Q: The target is a KTSC domain-containing protein from Pontibacter, with this sequence: MNLNQFNRQPLEQRTDLILRHGTYLAVRYRSQYVIRLYHFNSFFAEVWFEPRRDRFVLARSLCNHTGLHPYLDQVNISDILQQ

The starting binder is a nanobody, numbered sequentially along its chain: EVQLLESGGGLVQPGGSLRLSCAASGFTFRYFAMSWVRQAPGKGPEWVSGINPKGTSTYYADSVQGRFTISRDNSKNTLYLQMNSLRAEDTAVYYCARHFDADPRLVLLSLRYLSRGQGTLVTVSS

A model of the two together, with the target as the first chain:
């Protein structure tokens, strides 16, 4: 599945594809969200989960290395990246 | 909607064994890391053991390492804790807990215990 095919899927299908088949890389926290980073097929992707509402709110591909910047700031918390 | 139902607790002599189960429903079980957390009377919660969403990595508190074994069956939506060589200090109410952090050791550093059941009582006494 290429990037364009992935981006055309509904949120529920994108979430399942990443969580089922992706390789977990990192986690970050923003406001009320817990966000996992994966490598899936040939691209990086995030899944955003809102614990308070018990829902997945976003499953997105990262088009460039700028989207990885928040995880580089978390590299100083090295145990998160030892997956 | 999210439901976690712990079972398998009871009264056991020191050195004995128990197997706890946690039946999960109302969510996609395989997406979440799971932990066992225990609380003795008058004490704060203590993380006991954790397992990643796929069940390939397991983690234990020092106090239970070598005696307890965590496992999960994602086809049955069930989390387990095998407890061997039980001691009086293991007496507590045991809860299963669901969290989205992929490393369950981080659950106590997170602001979010997302969900837990009502617990099952384990009493270890002669």

A: All structures and binding outcomes here are computer predictions, not measurements.

Q: What is the verdict on Ala33Ser/Tyr59Pro in the binder?

A: Detrimental, by prediction, so the starting design remains the running best. In CDR1, Ala33 only grazes target Arg36, while serine forms a hydrogen bond with it. Position 59 in CDR2 has no lasting target contact either way. The contacts don't explain the drop, though proline may strain the binder's backbone.

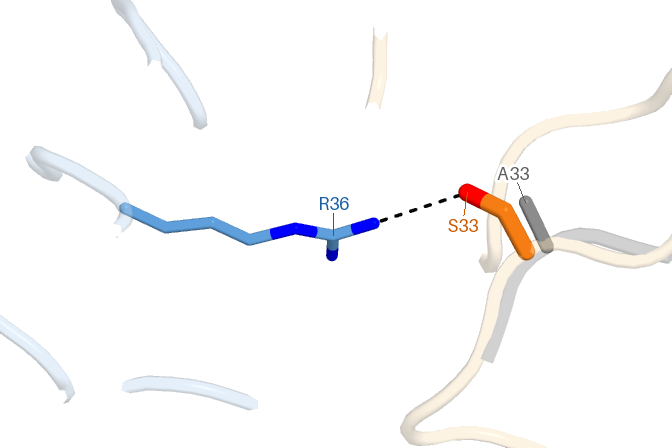
Ala33Ser beside target Arg36, with the old side chain in gray, the new one in orange and the target in blue. Here and below, any dashes link polar atoms that lie close in one sampled model; the text counts only contacts that most of the models share.

Q: Is Phe100Asp/Leu114Val an upgrade?

A: No, a large predicted downgrade, with no reliable placement on the target. In CDR3, Phe100 rests against target Leu19, Val34, Arg36, Val47, Phe49 and Phe56, and makes a backbone hydrogen bond to Arg36. Burying a charge in that mostly oily patch is probably costly. Binder Leu114 has no steady contact to lose, but its substitution could still contribute.

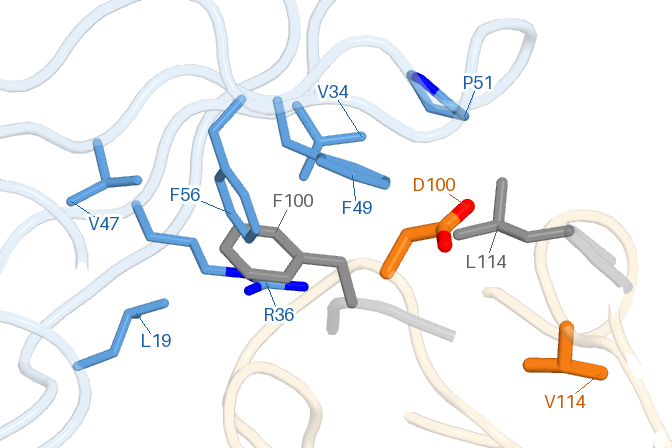
Phe100Asp/Leu114Val, with target residues including Leu19, Val34, Phe49 and Phe56.

Q: Does the Phe100Asp/Arg112Glu variant lose affinity for the target?

A: Yes, predicted affinity falls sharply, and again no convincing complex forms. Arg112 in CDR3 has no stable target contact beforehand. Two candidates now share Phe100Asp and the same result, which points to the aspartate as the likely cause.

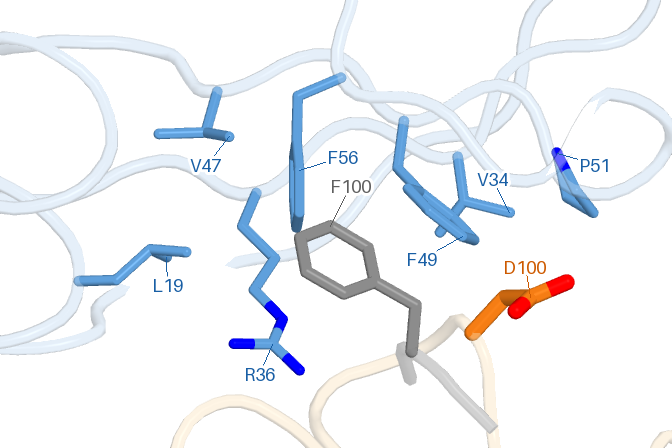
Phe100Asp laid onto the earlier pose, among target residues including Val34, Arg36 and Phe49.

Q: How would you tag Tyr31His/Phe100Leu: better, worse or tie?

A: Worse, by a wide predicted margin, with no dependable binding pose. Tyr31 in CDR1 hydrogen-bonds to target Asp16, lies against Asp16, Leu19 and Phe56, and makes a backbone hydrogen bond to Arg36. The smaller, more polar histidine may not span those partners. Leucine keeps binder position 100 hydrophobic but changes its shape, and the two effects can't be separated.

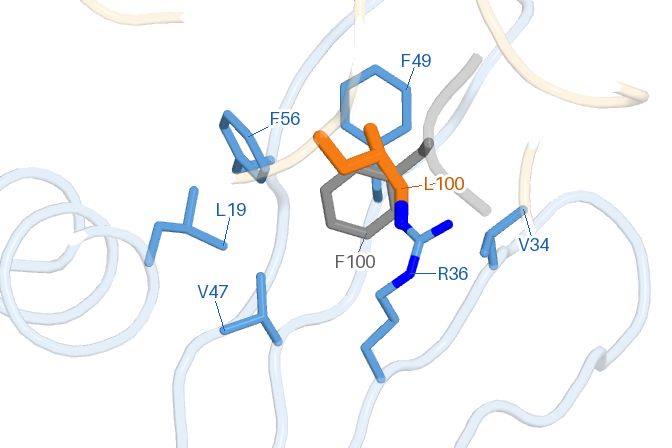
Phe100Leu, with target Leu19, Val34, Arg36, Val47, Phe49 and Phe56.

Q: I'm deciding whether to order Phe100Ala/Leu108Met. Does it bind better or worse than the running best?

A: Better; predicted binding improves greatly, and this candidate becomes the running best. Ala100 keeps the backbone hydrogen bond to target Arg36 and still touches Val34 and Phe49, giving up the ring's other contacts. Position 108 in CDR3 makes no steady contact as either residue.

The binder also shifts. Its Lys54 in CDR2 gains a hydrogen bond to the backbone of target Arg20, and its Asp101 now hydrogen-bonds to target Tyr24 and leans on Val27. Plausibly the small, uncharged alanine lets the loops settle into a better fit, although neither substitution is tested alone.

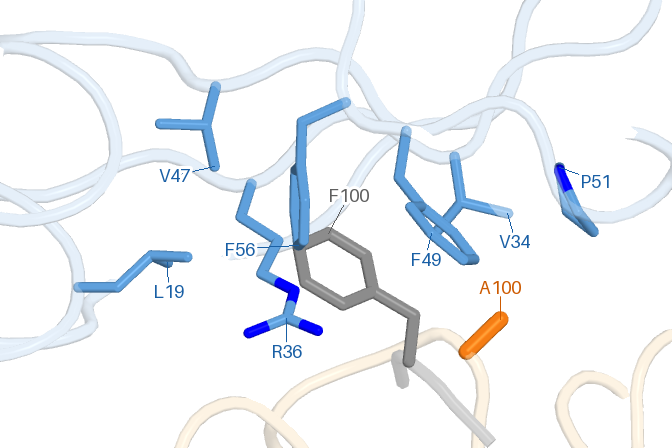
Phe100Ala, with target residues including Val34, Arg36 and Phe49.

Q: Could you help me understand how Asp101Ile/Tyr113Asp affects recognition of the target?

A: Predicted recognition suffers badly, and no trustworthy pose emerges. Both positions are in CDR3. Isoleucine cannot make Asp101's side-chain hydrogen bond to target Tyr24, and aspartate lacks the ring that Tyr113 lays against target Tyr29, Val34 and Pro51. It is unclear whether either loss, or something about the combination, is responsible.

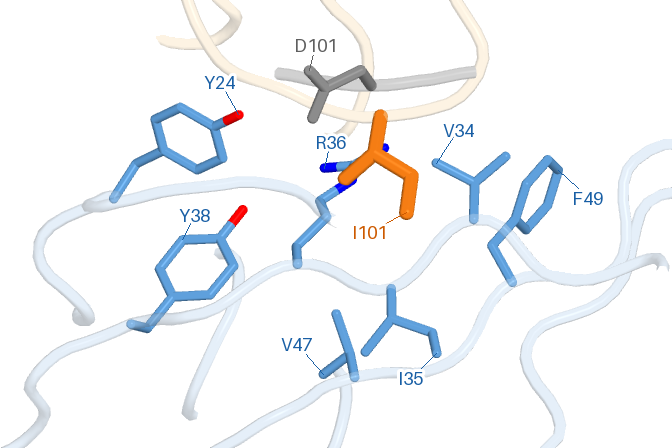
Asp101Ile laid onto the earlier pose, near target residues including Tyr24, Arg36 and Tyr38.

Q: What is the verdict on Asp103Ala/Tyr113Phe?

A: Neutral in the prediction, so neither substitution is kept. In CDR3, Ala103 touches target Tyr24 as the aspartate does, and Phe113 retains the contacts with target Tyr29, Val34 and Pro51. Binder Asp101 switches its hydrogen bond from target Tyr24 to Tyr29. The removed charge and hydroxyl both appear dispensable.

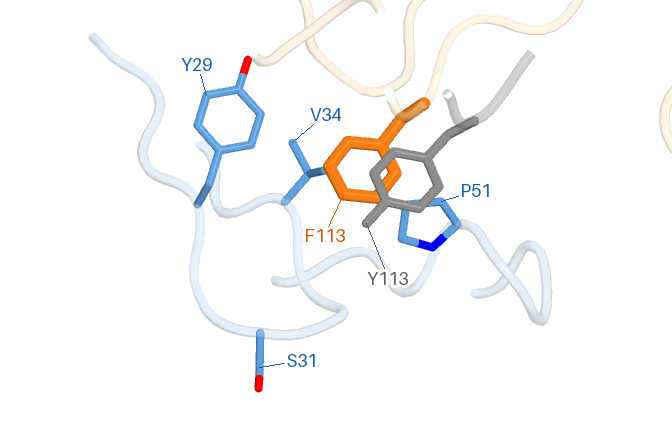
Tyr113Phe, with target Tyr29, Ser31, Val34 and Pro51.

Q: Is Leu111Gly/Tyr113Glu an upgrade?

A: Yes, a predicted upgrade, and both substitutions join the running best. Position 111 in CDR3 has no lasting target contact before or after, and Glu113 gives up the tyrosine's contacts with target Tyr29, Val34 and Pro51. However, binder Leu114 now settles against target Phe49 and Pro51. The loop may rearrange to favor that hydrophobic contact, but neither substitution can take the credit alone.

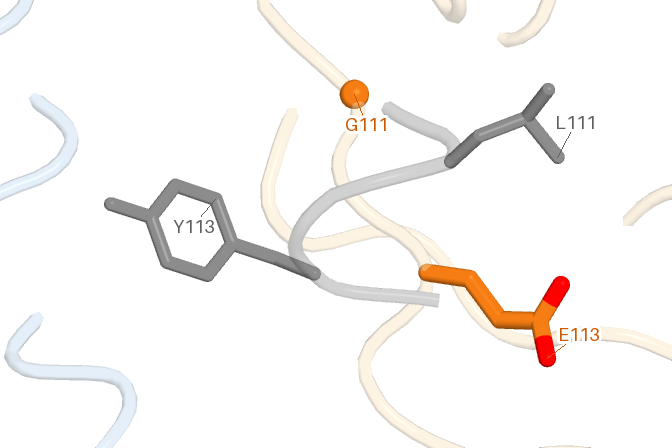
Leu111Gly/Tyr113Glu, with the old binder laid onto the new pose and no target residue close enough to draw.

Q: Does the Asp101Ile/Ala102Asp variant lose affinity?

A: No, predicted affinity is about the same, and the running best stands. Ile101 loses the hydrogen bond to target Tyr24 and only brushes Val27, Tyr29, Val34 and Arg36. Next along CDR3, Ala102 contacts target Tyr24 and Arg36, whereas Asp102 keeps Tyr24 and hydrogen-bonds to target Tyr38. One bond may compensate for the other. Asp101Ile is evidently tolerated here, so the earlier drop seems to depend on its context.

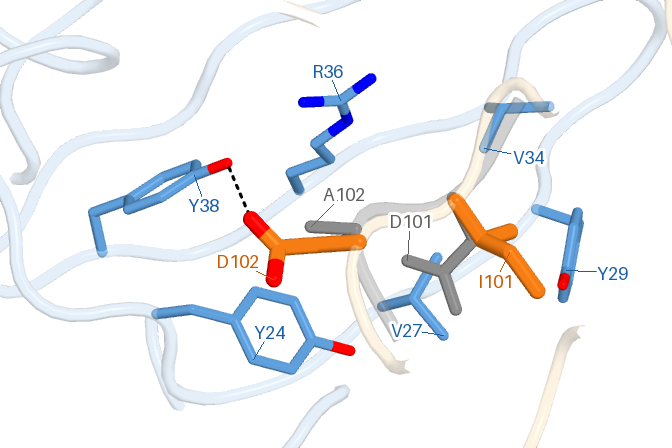
Asp101Ile/Ala102Asp, with target residues including Tyr24, Val27, Arg36 and Tyr38.

Q: Which tag fits Phe32Asp/Gly111Lys: better, worse or tie?

A: Worse, with a large predicted loss and no credible complex. Phe32 in CDR1 nestles against target Phe49 and Phe56, and a short, charged side chain is probably a poor partner for two aromatic rings. Binder Gly111 has no steady contact, though lysine there could alter the loop.

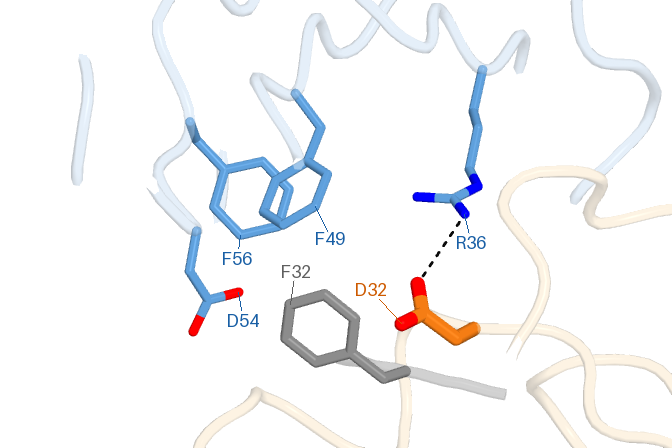
Phe32Asp, with target Arg36, Phe49, Asp54 and Phe56.

Q: If I order Arg30Ser/Tyr31Gly, should I expect better or worse binding than the running best?

A: Worse; predicted binding drops steeply. Arg30 in CDR1 forms a salt bridge with target Asp16, despite sitting near the positive charge of target Arg20. Serine merely skims target Leu19 and Arg20. Gly31 keeps the backbone hydrogen bond to target Arg36 but loses the tyrosine's hold on Asp16, Leu19 and Phe56. The pose shifts, and binder Ala100 leaves target Val34. Any relief from charge repulsion seems outweighed by these losses.

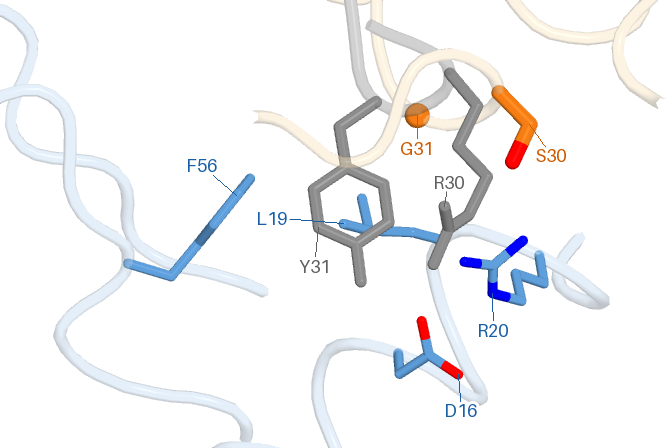
Arg30Ser/Tyr31Gly, with target Asp16, Leu19, Arg20 and Phe56.

Q: I wonder what Tyr31Ile/Leu114Pro does to recognition of the target.

A: Modelled recognition suffers severely, leaving the binder's placement uncertain. Isoleucine is hydrophobic but lacks Tyr31's reach and the hydroxyl for bonding to target Asp16. Proline may distort CDR3 where Leu114 meets target Phe49 and Pro51. Either could account for the loss.

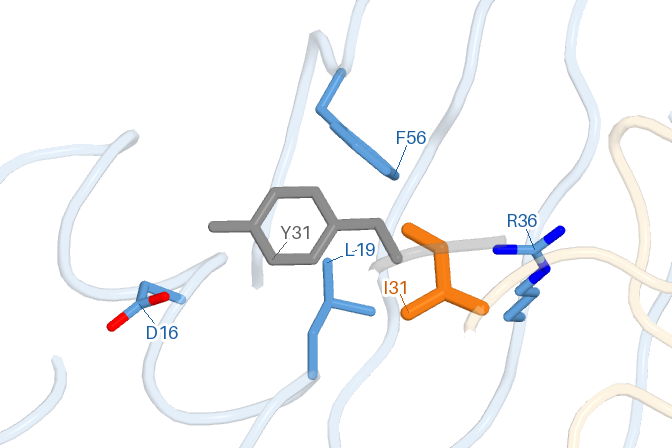
Tyr31Ile, with target Asp16, Leu19, Arg36 and Phe56.

Q: What is the verdict on Phe32Asn/Leu106Lys?

A: Strongly detrimental, as predicted binding goes. Where Phe32 sits against target Phe49 and Phe56, asparagine makes only glancing contact with Arg36 and Phe49. In CDR3, Lys106 loses the leucine's faint touch on target Val27.

Elsewhere, binder Thr28 gains hydrogen bonds to target Asp54, and binder Tyr31 reaches target Phe49. But target Asp16 loses both its salt bridge to Arg30 and its hydrogen bond to Tyr31. This suggests that Phe32 also helps position its CDR1 neighbors.

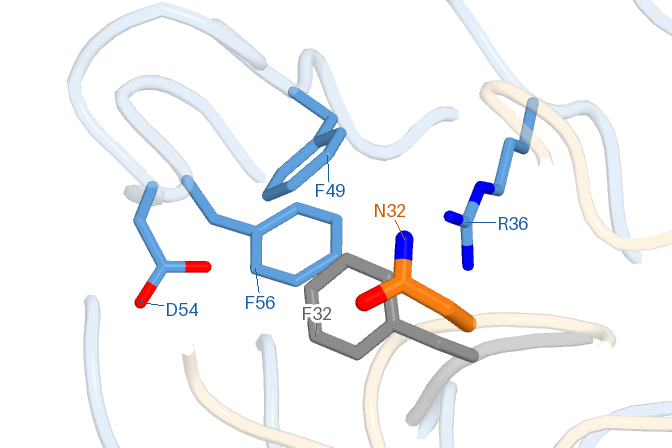
Phe32Asn, with target Arg36, Phe49, Asp54 and Phe56.

Q: Is Tyr31His/Phe32Val an upgrade?

A: No, a major predicted downgrade, without a well-defined complex. Histidine may fall short of Tyr31's partners, target Asp16, Leu19 and Phe56. Valine is nonpolar but probably too small to replace Phe32 against target Phe49 and Phe56. How the loss divides between them is unknown.

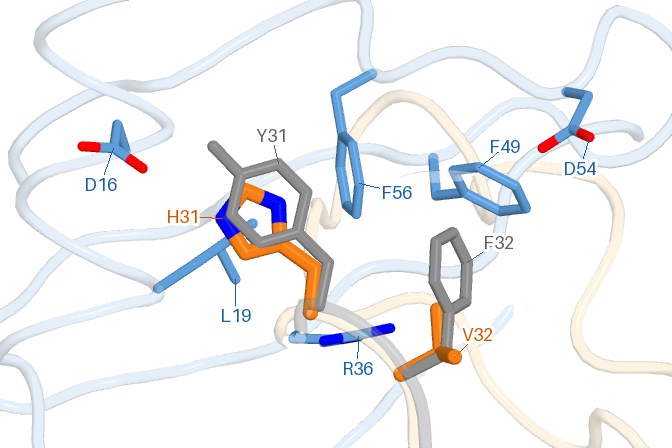
Tyr31His/Phe32Val laid onto the earlier pose, with target residues including Asp16, Leu19, Phe49 and Phe56.

Q: Does the Phe32Gly/Ala100Glu variant lose affinity?

A: Yes, a great deal of predicted affinity is lost, and no reliable pose remains. Glycine removes the ring facing target Phe49 and Phe56, while glutamate brings a charge to where Ala100 meets target Val34 and Phe49. Both plausibly weaken the hold on the same hydrophobic patch.

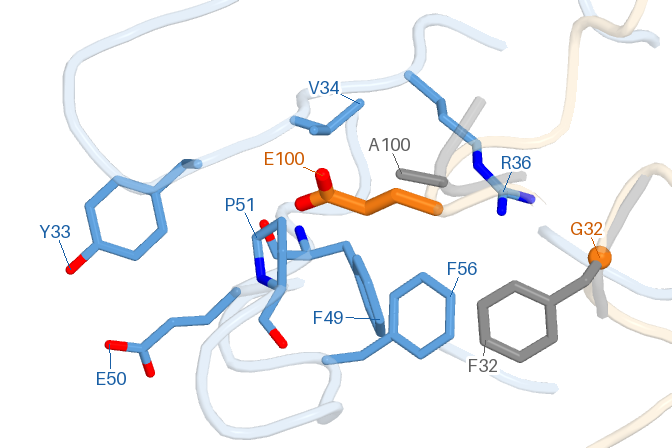
Phe32Gly/Ala100Glu laid onto the earlier pose, with target residues including Val34, Arg36, Phe49 and Phe56.

Q: Would you tag Tyr31His/Ala100Ser as better, worse or tie?

A: Worse, by a large predicted margin, and the binder can't be placed with confidence. Serine adds a polar hydroxyl beside target Val34 and Phe49, which may be unfavorable. Histidine again replaces the tyrosine that bonds to target Asp16. Every candidate with Tyr31His fares far worse, which implicates it without isolating it.

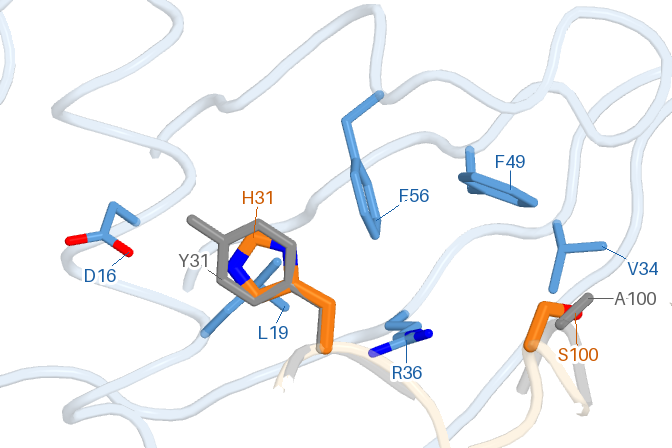
Tyr31His/Ala100Ser laid onto the earlier pose, with target residues including Asp16, Val34, Phe49 and Phe56.

Q: Which design is best overall?

A: The one carrying Phe100Ala/Leu108Met/Leu111Gly/Tyr113Glu. It is predicted to bind far better than the start, with a confidently modelled interface. Its sequence is: EVQLLESGGGLVQPGGSLRLSCAASGFTFRYFAMSWVRQAPGKGPEWVSGINPKGTSTYYADSVQGRFTISRDNSKNTLYLQMNSLRAEDTAVYYCARHADADPRLVMLSGRELSRGQGTLVTVSS

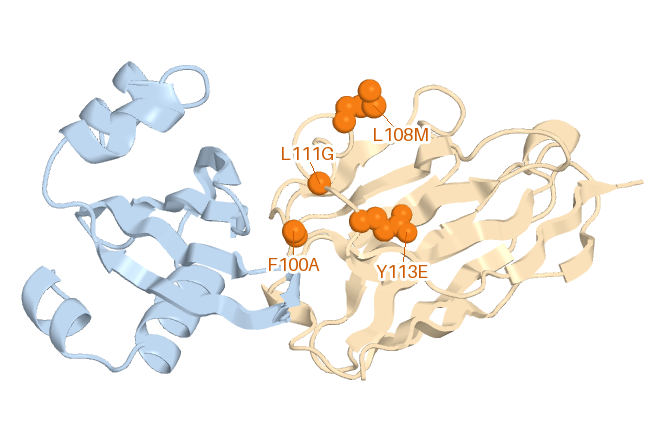
The whole final complex, with the target pale blue, the binder pale orange and the side chains of Phe100Ala/Leu108Met/Leu111Gly/Tyr113Glu as orange spheres.

Q: What does this target want from a binder?

A: The predictions favor an aromatic pair in CDR1: Tyr31 to reach target Asp16, Leu19 and Phe56, and Phe32 to meet target Phe49 and Phe56. In CDR3 they favor a small nonpolar residue at 100, beside target Val34 and Phe49, and a hydrophobic Leu114 against target Phe49 and Pro51. Binder positions 31 and 100 both make backbone hydrogen bonds to target Arg36.

Around that core, the best design has salt bridges from binder Arg30 to target Asp16 and from binder Arg98 to target Asp54, while binder Lys54 bonds to the backbone of target Arg20 and Gly22. Binder residues 101 to 103 gather around target Tyr24 and tolerate some change.

The predictions argue against replacing either CDR1 aromatic or putting an acidic side chain at binder position 100. Because all substitutions come in pairs, these preferences for individual positions remain inferences.